# Side-chain variants of a minibinder against a DUF1488 protein

The starting design was a 94-residue minibinder, modelled with two strands and a helix against a DUF1488 domain-containing protein from Stappiaceae. All structures and binding effects described here came from computation, not from measurement.

Target sequence: MALNFPNQSRSFDPGRQSIRFTGYDGVFEISVFVQVDLLRRVTDKPMSDETLCLAAFDGMRKKVEGHVSKAYSRRRGATLILTADDIK

Starting design: SITDGVKIKVVEEENEVKVIAEFGGLDFTMVVNKKDVIKDPKKVIKKHGELFKYFFKFLKKKMGLSDEDAKKVIKVIIKGFLEAIKEVLKKAKQ

Predicted structure:
Amino acid sequence: MALNFPNQSRSFDPGRQSIRFTGYDGVFEISVFVQVDLLRRVTDKPMSDETLCLAAFDGMRKKVEGHVSKAYSRRRGATLILTADDIK
Amino acid sequence: SITDGVKIKVVEEENEVKVIAEFGGLDFTMVVNKKDVIKDPKKVIKKHGELFKYFFKFLKKKMGLSDEDAKKVIKVIIKGFLEAIKEVLKKAKQ
């Protein structure tokens, strides 16, 4: 039931204003979109820059993975959108 | 041979390329960001290393492959992944 995060890649999706990365339920890929607004809450730096958004995500990735696993247990699907509300 | 049962599919999207290895009724998926590949392909390959270890363990423990057969299957998967990386780089030069 737990997700695994062996794929260390991540990318910026400008159309969704999110960082995309992946988790695995078995070998089933779960696409995760982390809204930049979530990243903004954990840093004082402006999030208008793709490079800054990626750096912020890299610094908090482990925490985000924990929140994704919790959200996935309730919102199963091939795509999961993680918002600021998911990190209360 | 066991490797004849591995089929590699590549799905190109706007920002990413998804490499899918079909084996044993399952789809082993690998995602690469095109900009990241163009910027530093060796780093992209390195970042997938843990995923390949995860797939190898899955082949053995969940699908029951011998160590030898799992090594053969993962080699084909990695080869397909590397070919997709090369194709991204080739298209970037066009």

On the binder's third strand, T29 made a backbone hydrogen bond to target Y24, L26 and F28 lay against target V27, and N33 met target S11. From the second strand, E16 hydrogen-bonded to target S11 and K18 formed a salt bridge with target E29. Along the binder's second helix, K47, H48, L51, Y54, F55 and F58 covered the target loop from N4 to Q8, together with Y24, G26 and V27.

## 1. Round with L51→F

Carrying L51→F, the binder was predicted to attach less firmly than the starting design. Its leucine had rested against target P6, N7 and Y24 and shared a backbone hydrogen bond with P6. The variant could not be placed reliably on the target, so crowding by the larger ring was only a possible explanation.

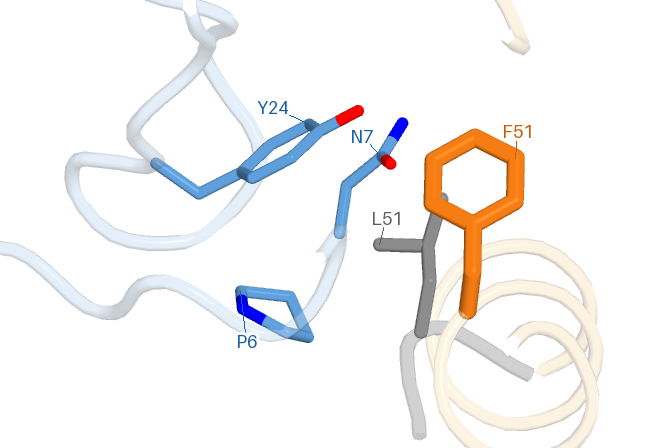
Binder edit L51→F, with the old side chain in gray, the new one in orange, and target P6, N7 and Y24 in blue. Here and below, any dashes link polar atoms that lie close in one sampled model; the discussion ignores those that don't recur across predictions.

## 2. Round with L51→P + Y54→R

The L51→P + Y54→R variant was expected to bind worse. Binder Y54 had covered target N4, P6, Y24 and G26 and hydrogen-bonded to the G26 backbone. No dependable binding arrangement emerged. Proline may have distorted the helix, or arginine may have suited this uncharged patch poorly, but the effects could not be separated.

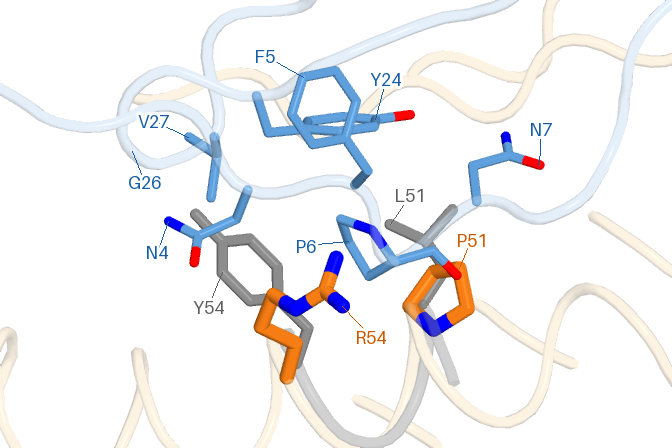
L51→P + Y54→R, overlaid on the earlier design's pose near target N4, P6, N7, Y24 and G26.

## 3. Round with L51→W

Computed affinity after L51→W stood below that of the running best, and the binder's position became uncertain. As with phenylalanine, the result suggested that the space beside target P6, N7 and Y24 matched the shape of leucine better than that of a rigid ring.

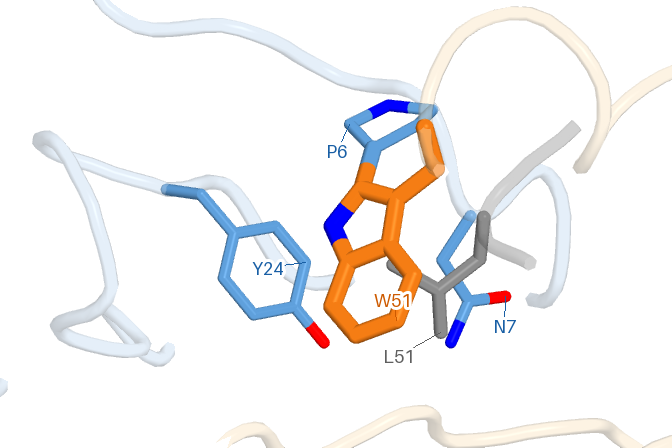
L51→W beside target P6, N7 and Y24.

## 4. Round with Y54→L + F58→V

Incorporating Y54→L + F58→V reduced predicted affinity. The binder gave up both the tyrosine that bonded to target G26 and the phenylalanine that covered G26 and V27. Smaller aliphatic side chains might not span this surface, although no trustworthy model of the complex was available to show it.

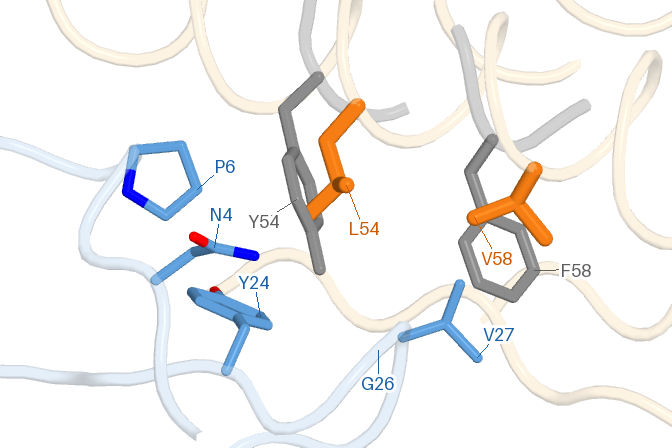
Y54→L + F58→V facing target N4, P6, Y24, G26 and V27.

## 5. Round with V31→I

With V31→I, the binder was modelled as attaching about as firmly as before. Valine had only grazed target N7, S9, R20, T22 and E29. Isoleucine settled against E29, and binder E16 gained contact with target R20. Extra hydrocarbon apparently offered little in such polar surroundings, and the edit was not kept.

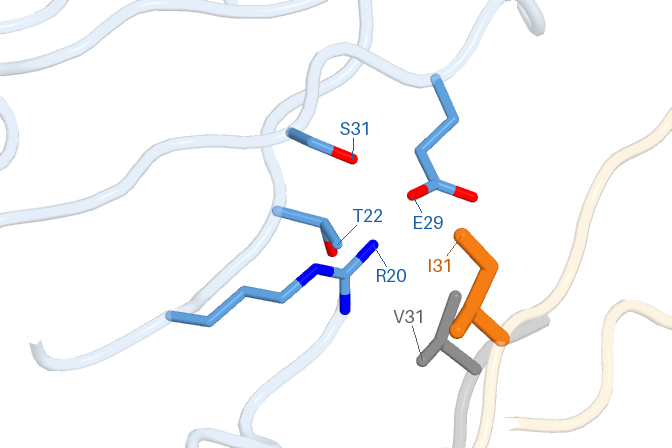
V31→I among target R20, T22, E29 and S31.

## 6. Round with G80→A

The G80→A variant bound about equally well in the prediction. This position lay in the binder's third helix, where neither glycine nor alanine made lasting contact with the target, which probably explained the indifference. The starting design remained the running best.

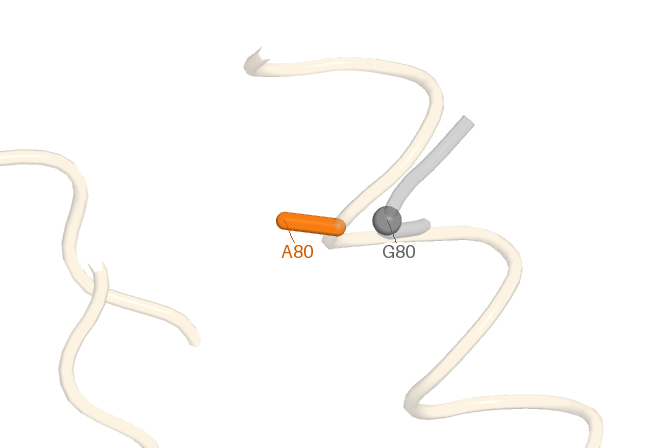
G80→A, with no target residue near enough to be drawn.

## 7. Round with E50→A + F58→Y

Predicted affinity after E50→A + F58→Y rose above that of the running best, and both edits were carried forward. Tyrosine covered target G26 and V27 just as phenylalanine had. Binder E50 had brushed target P6 and Q8, whereas alanine brushed only P6. These nearly unchanged contacts did not explain the gain, and neither edit could be credited alone.

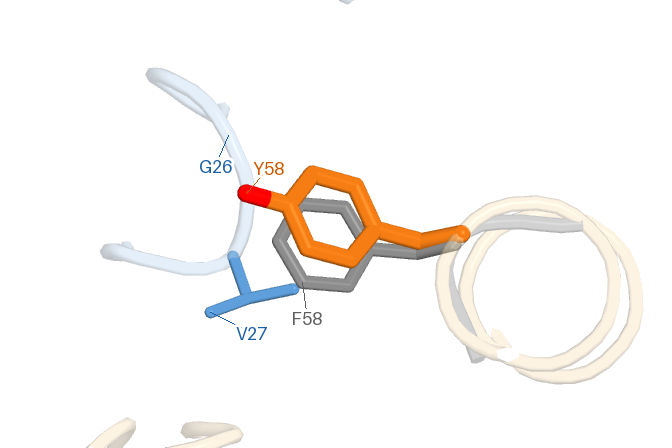
F58→Y against target G26 and V27.

## 8. Round with Y54→V

Introducing Y54→V sharply reduced computed affinity and left the binding geometry unresolved. Valine is short, lacks a hydroxyl and is a comparatively poor helix former. It probably could replace neither the ring's coverage of target N4, P6 and Y24 nor the hydrogen bond to G26.

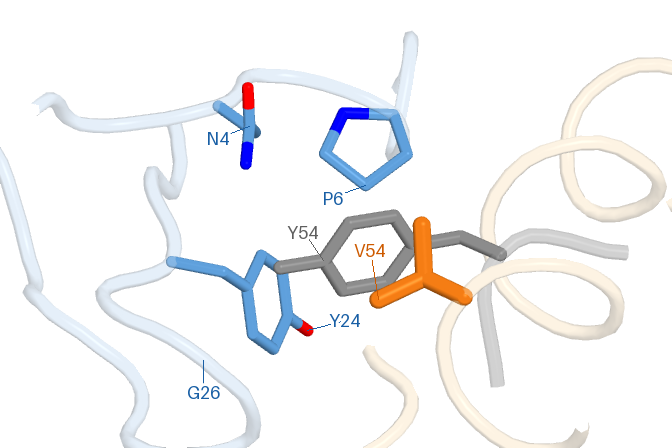
Y54→V beside target N4, P6, Y24 and G26.

## 9. Round with F28→R

Carrying F28→R, the binder was expected to attach far less firmly. Its phenylalanine had made a nonpolar contact with target V27, as had binder L26, F55 and Y58. The variant found no convincing placement, plausibly because a charge is costly to bury in such a cluster.

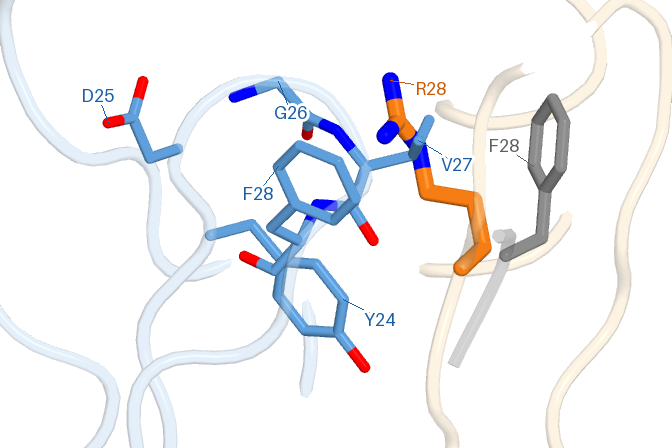
Binder edit F28→R, superimposed on the earlier design's pose near target Y24, D25, G26 and V27.

## 10. Round with V31→E

The V31→E variant was predicted to bind far better and became the running best. In the preceding best, valine had leaned on target E29 and made a backbone hydrogen bond to it. Glutamate kept that bond, added another backbone bond to target N7, rested against T22 and formed a salt bridge with R20.

Pairing with the arginine seemed to outweigh the approach to negatively charged target E29. Binder K18 may have eased that repulsion by regaining its salt bridge to E29, although it also came close to the like charge of R20.

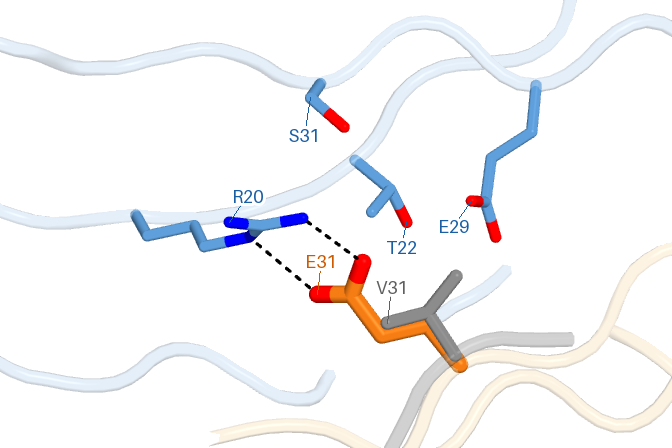
V31→E among target R20, T22, E29 and S31.

## 11. Round with E16→L + Y58→R

Modelled affinity after E16→L + Y58→R fell far below that of the running best. The first edit removed a salt bridge to target R20, and the second replaced the ring over target G26 and V27 with a charged chain. Either could have been responsible, and the complex was too uncertain to interpret.

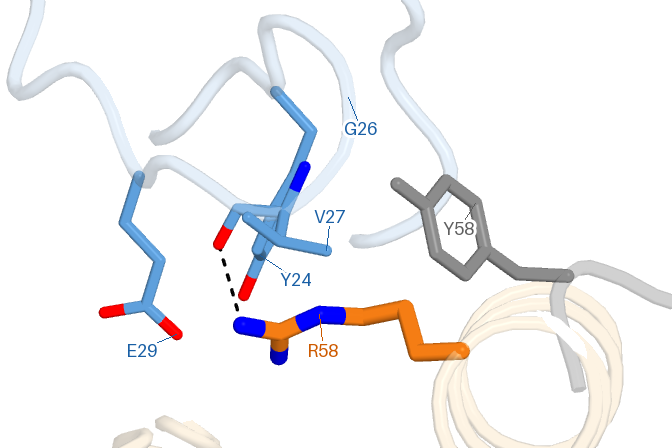
Y58→R near target Y24, G26, V27 and E29.

## 12. Round with H48→Q

Incorporating H48→Q greatly lowered predicted affinity. Histidine had lain against target N7 and hydrogen-bonded to it, whereas glutamine scarcely reached it. Binder E31 also lost its contacts with target N7 and T22, and binder K47 its backbone bond to target Q8. The histidine therefore appeared to help seat this design on the loop.

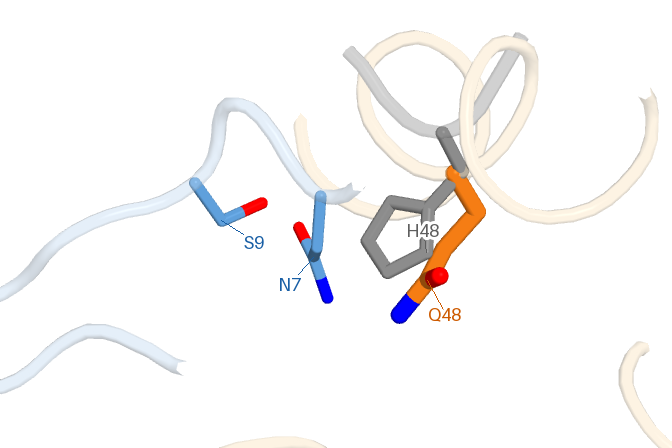
H48→Q beside target N7 and S9.

## 13. Round with N33→S

With N33→S, the binder was computed to hold the target far less firmly. Asparagine had both touched and hydrogen-bonded to target S11, and serine seemed too short to do the same. A new salt bridge between binder K35 and target E50 evidently did not compensate.

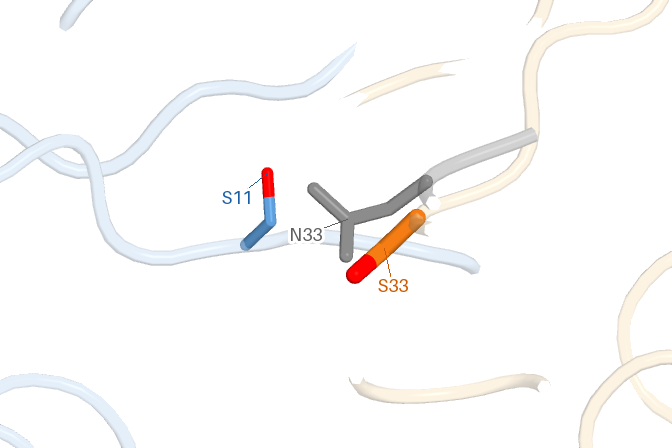
N33→S opposite target S11.

## 14. Round with T29→S

The T29→S variant was expected to bind much worse. Serine kept the backbone bond to target Y24 and hydrogen-bonded to target E29, but no longer nestled against it. Binder N33 lost its packing with target S11, and binder K47 its backbone bond to target Q8. Threonine's methyl group and preference for strands may have steadied the wider interface.

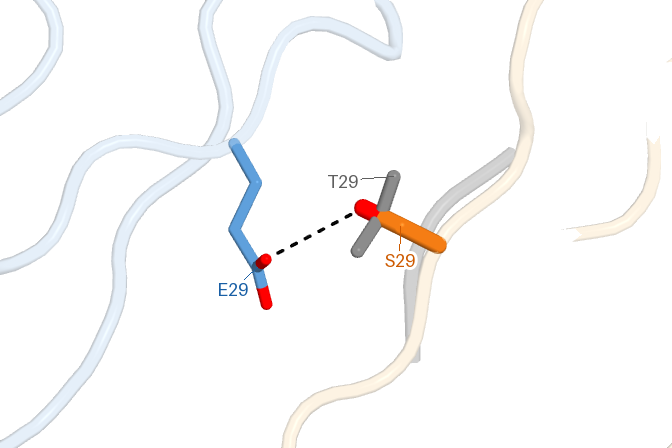
T29→S next to target E29.

## 15. Round with E31→K

Computed affinity after E31→K stood far below that of the running best. Lysine contacted target E29 and hydrogen-bonded to target S31, but set a positive charge beside R20 where there had been a salt bridge. Binder K18 also lost its pairing with target E29. Together with the valine and isoleucine results, this pointed to a preference for negative charge here.

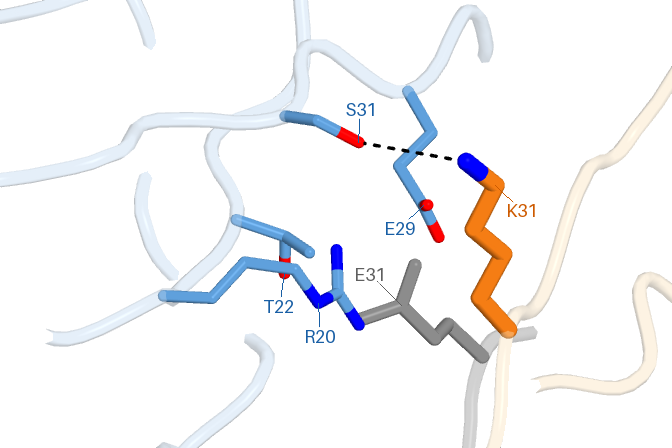
E31→K among target R20, T22, E29 and S31.

## 16. Round with F28→L + H48→N

Introducing F28→L + H48→N reduced modelled affinity. Leucine preserved the contact with target V27, but asparagine made no persistent contact with the target, and binder E31 slipped off target T22. Losing the histidine's hold on target N7 was a plausible cause, though a cost from the smaller leucine could not be excluded.

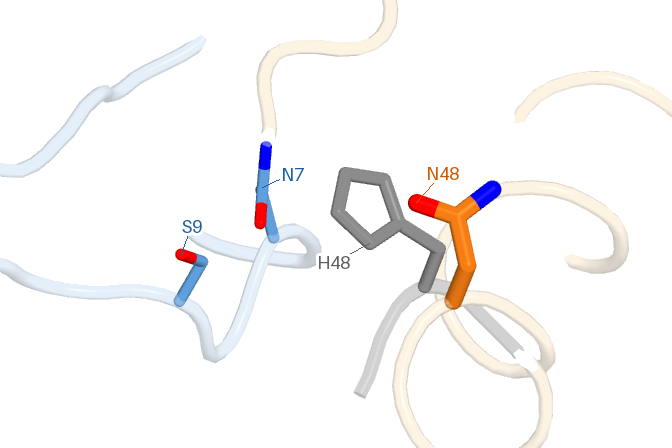
H48→N near target N7 and S9.

## 17. Round with N15→Y + H48→Q

Carrying N15→Y + H48→Q, the binder was predicted to attach more firmly, and both edits were kept. N15, in a binder loop, had made no stable contact, whereas tyrosine lay against target D13 and P14. Binder E16 also engaged target S11, and binder N33 gained a backbone bond to target S9 while losing its packing with S11.

Glutamine again hardly reached target N7. Because H48→Q alone had been strongly unfavorable in the same background, the gain could be assigned to N15→Y, probably through the ring's fit against the proline.

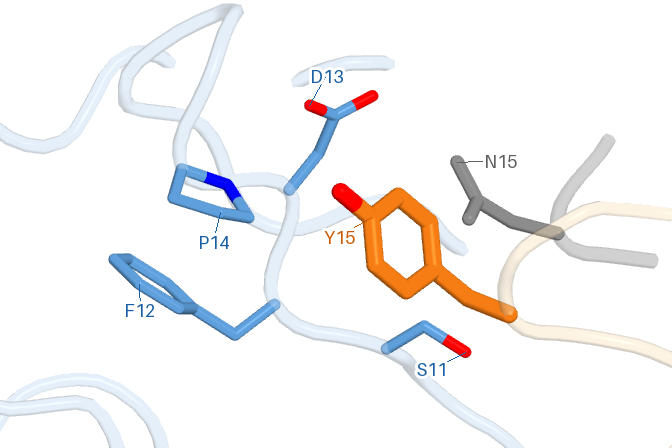
N15→Y alongside target S11, F12, D13 and P14.

## The best design and the target's preferences

The best design overall carried N15→Y + V31→E + H48→Q + E50→A + F58→Y. Its interface was modelled with confidence, and its predicted binding was far better than that of the starting design.

Final sequence: SITDGVKIKVVEEEYEVKVIAEFGGLDFTMEVNKKDVIKDPKKVIKKQGALFKYFFKYLKKKMGLSDEDAKKVIKVIIKGFLEAIKEVLKKAKQ

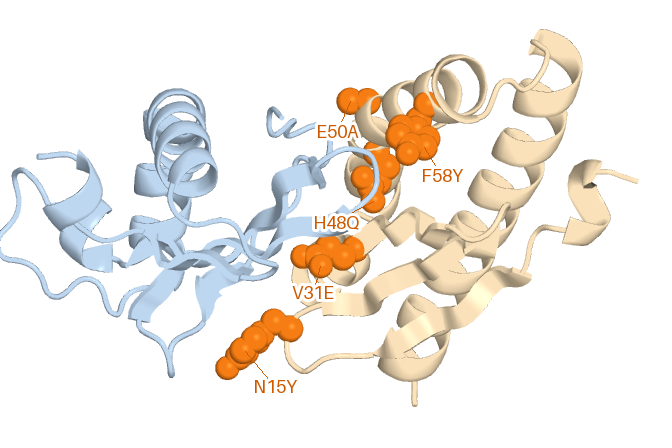
The final complex, with the target in pale blue, the binder in pale orange and the side chains that differ from the start as orange spheres.

Over target P6, Y24, G26 and V27, the predictions favored a largely nonpolar binder surface, with leucine at 51, tyrosine at 54, a hydrophobic residue at 28 and, less certainly, an aromatic ring at 58. Along the target's strands they favored polar partners: binder T29 against target E29, binder E31 paired with target R20, and binder N33 reaching target S11. Tyrosine at binder position 15 extended the interface to target D13 and P14. At position 48, histidine was preferred in the only direct comparison, even though the best design carried glutamine.

The predictions argued against large rings at binder position 51, positive charge at 28 or 31, and smaller side chains at 29, 33 or 54, even when the difference was a single methyl group.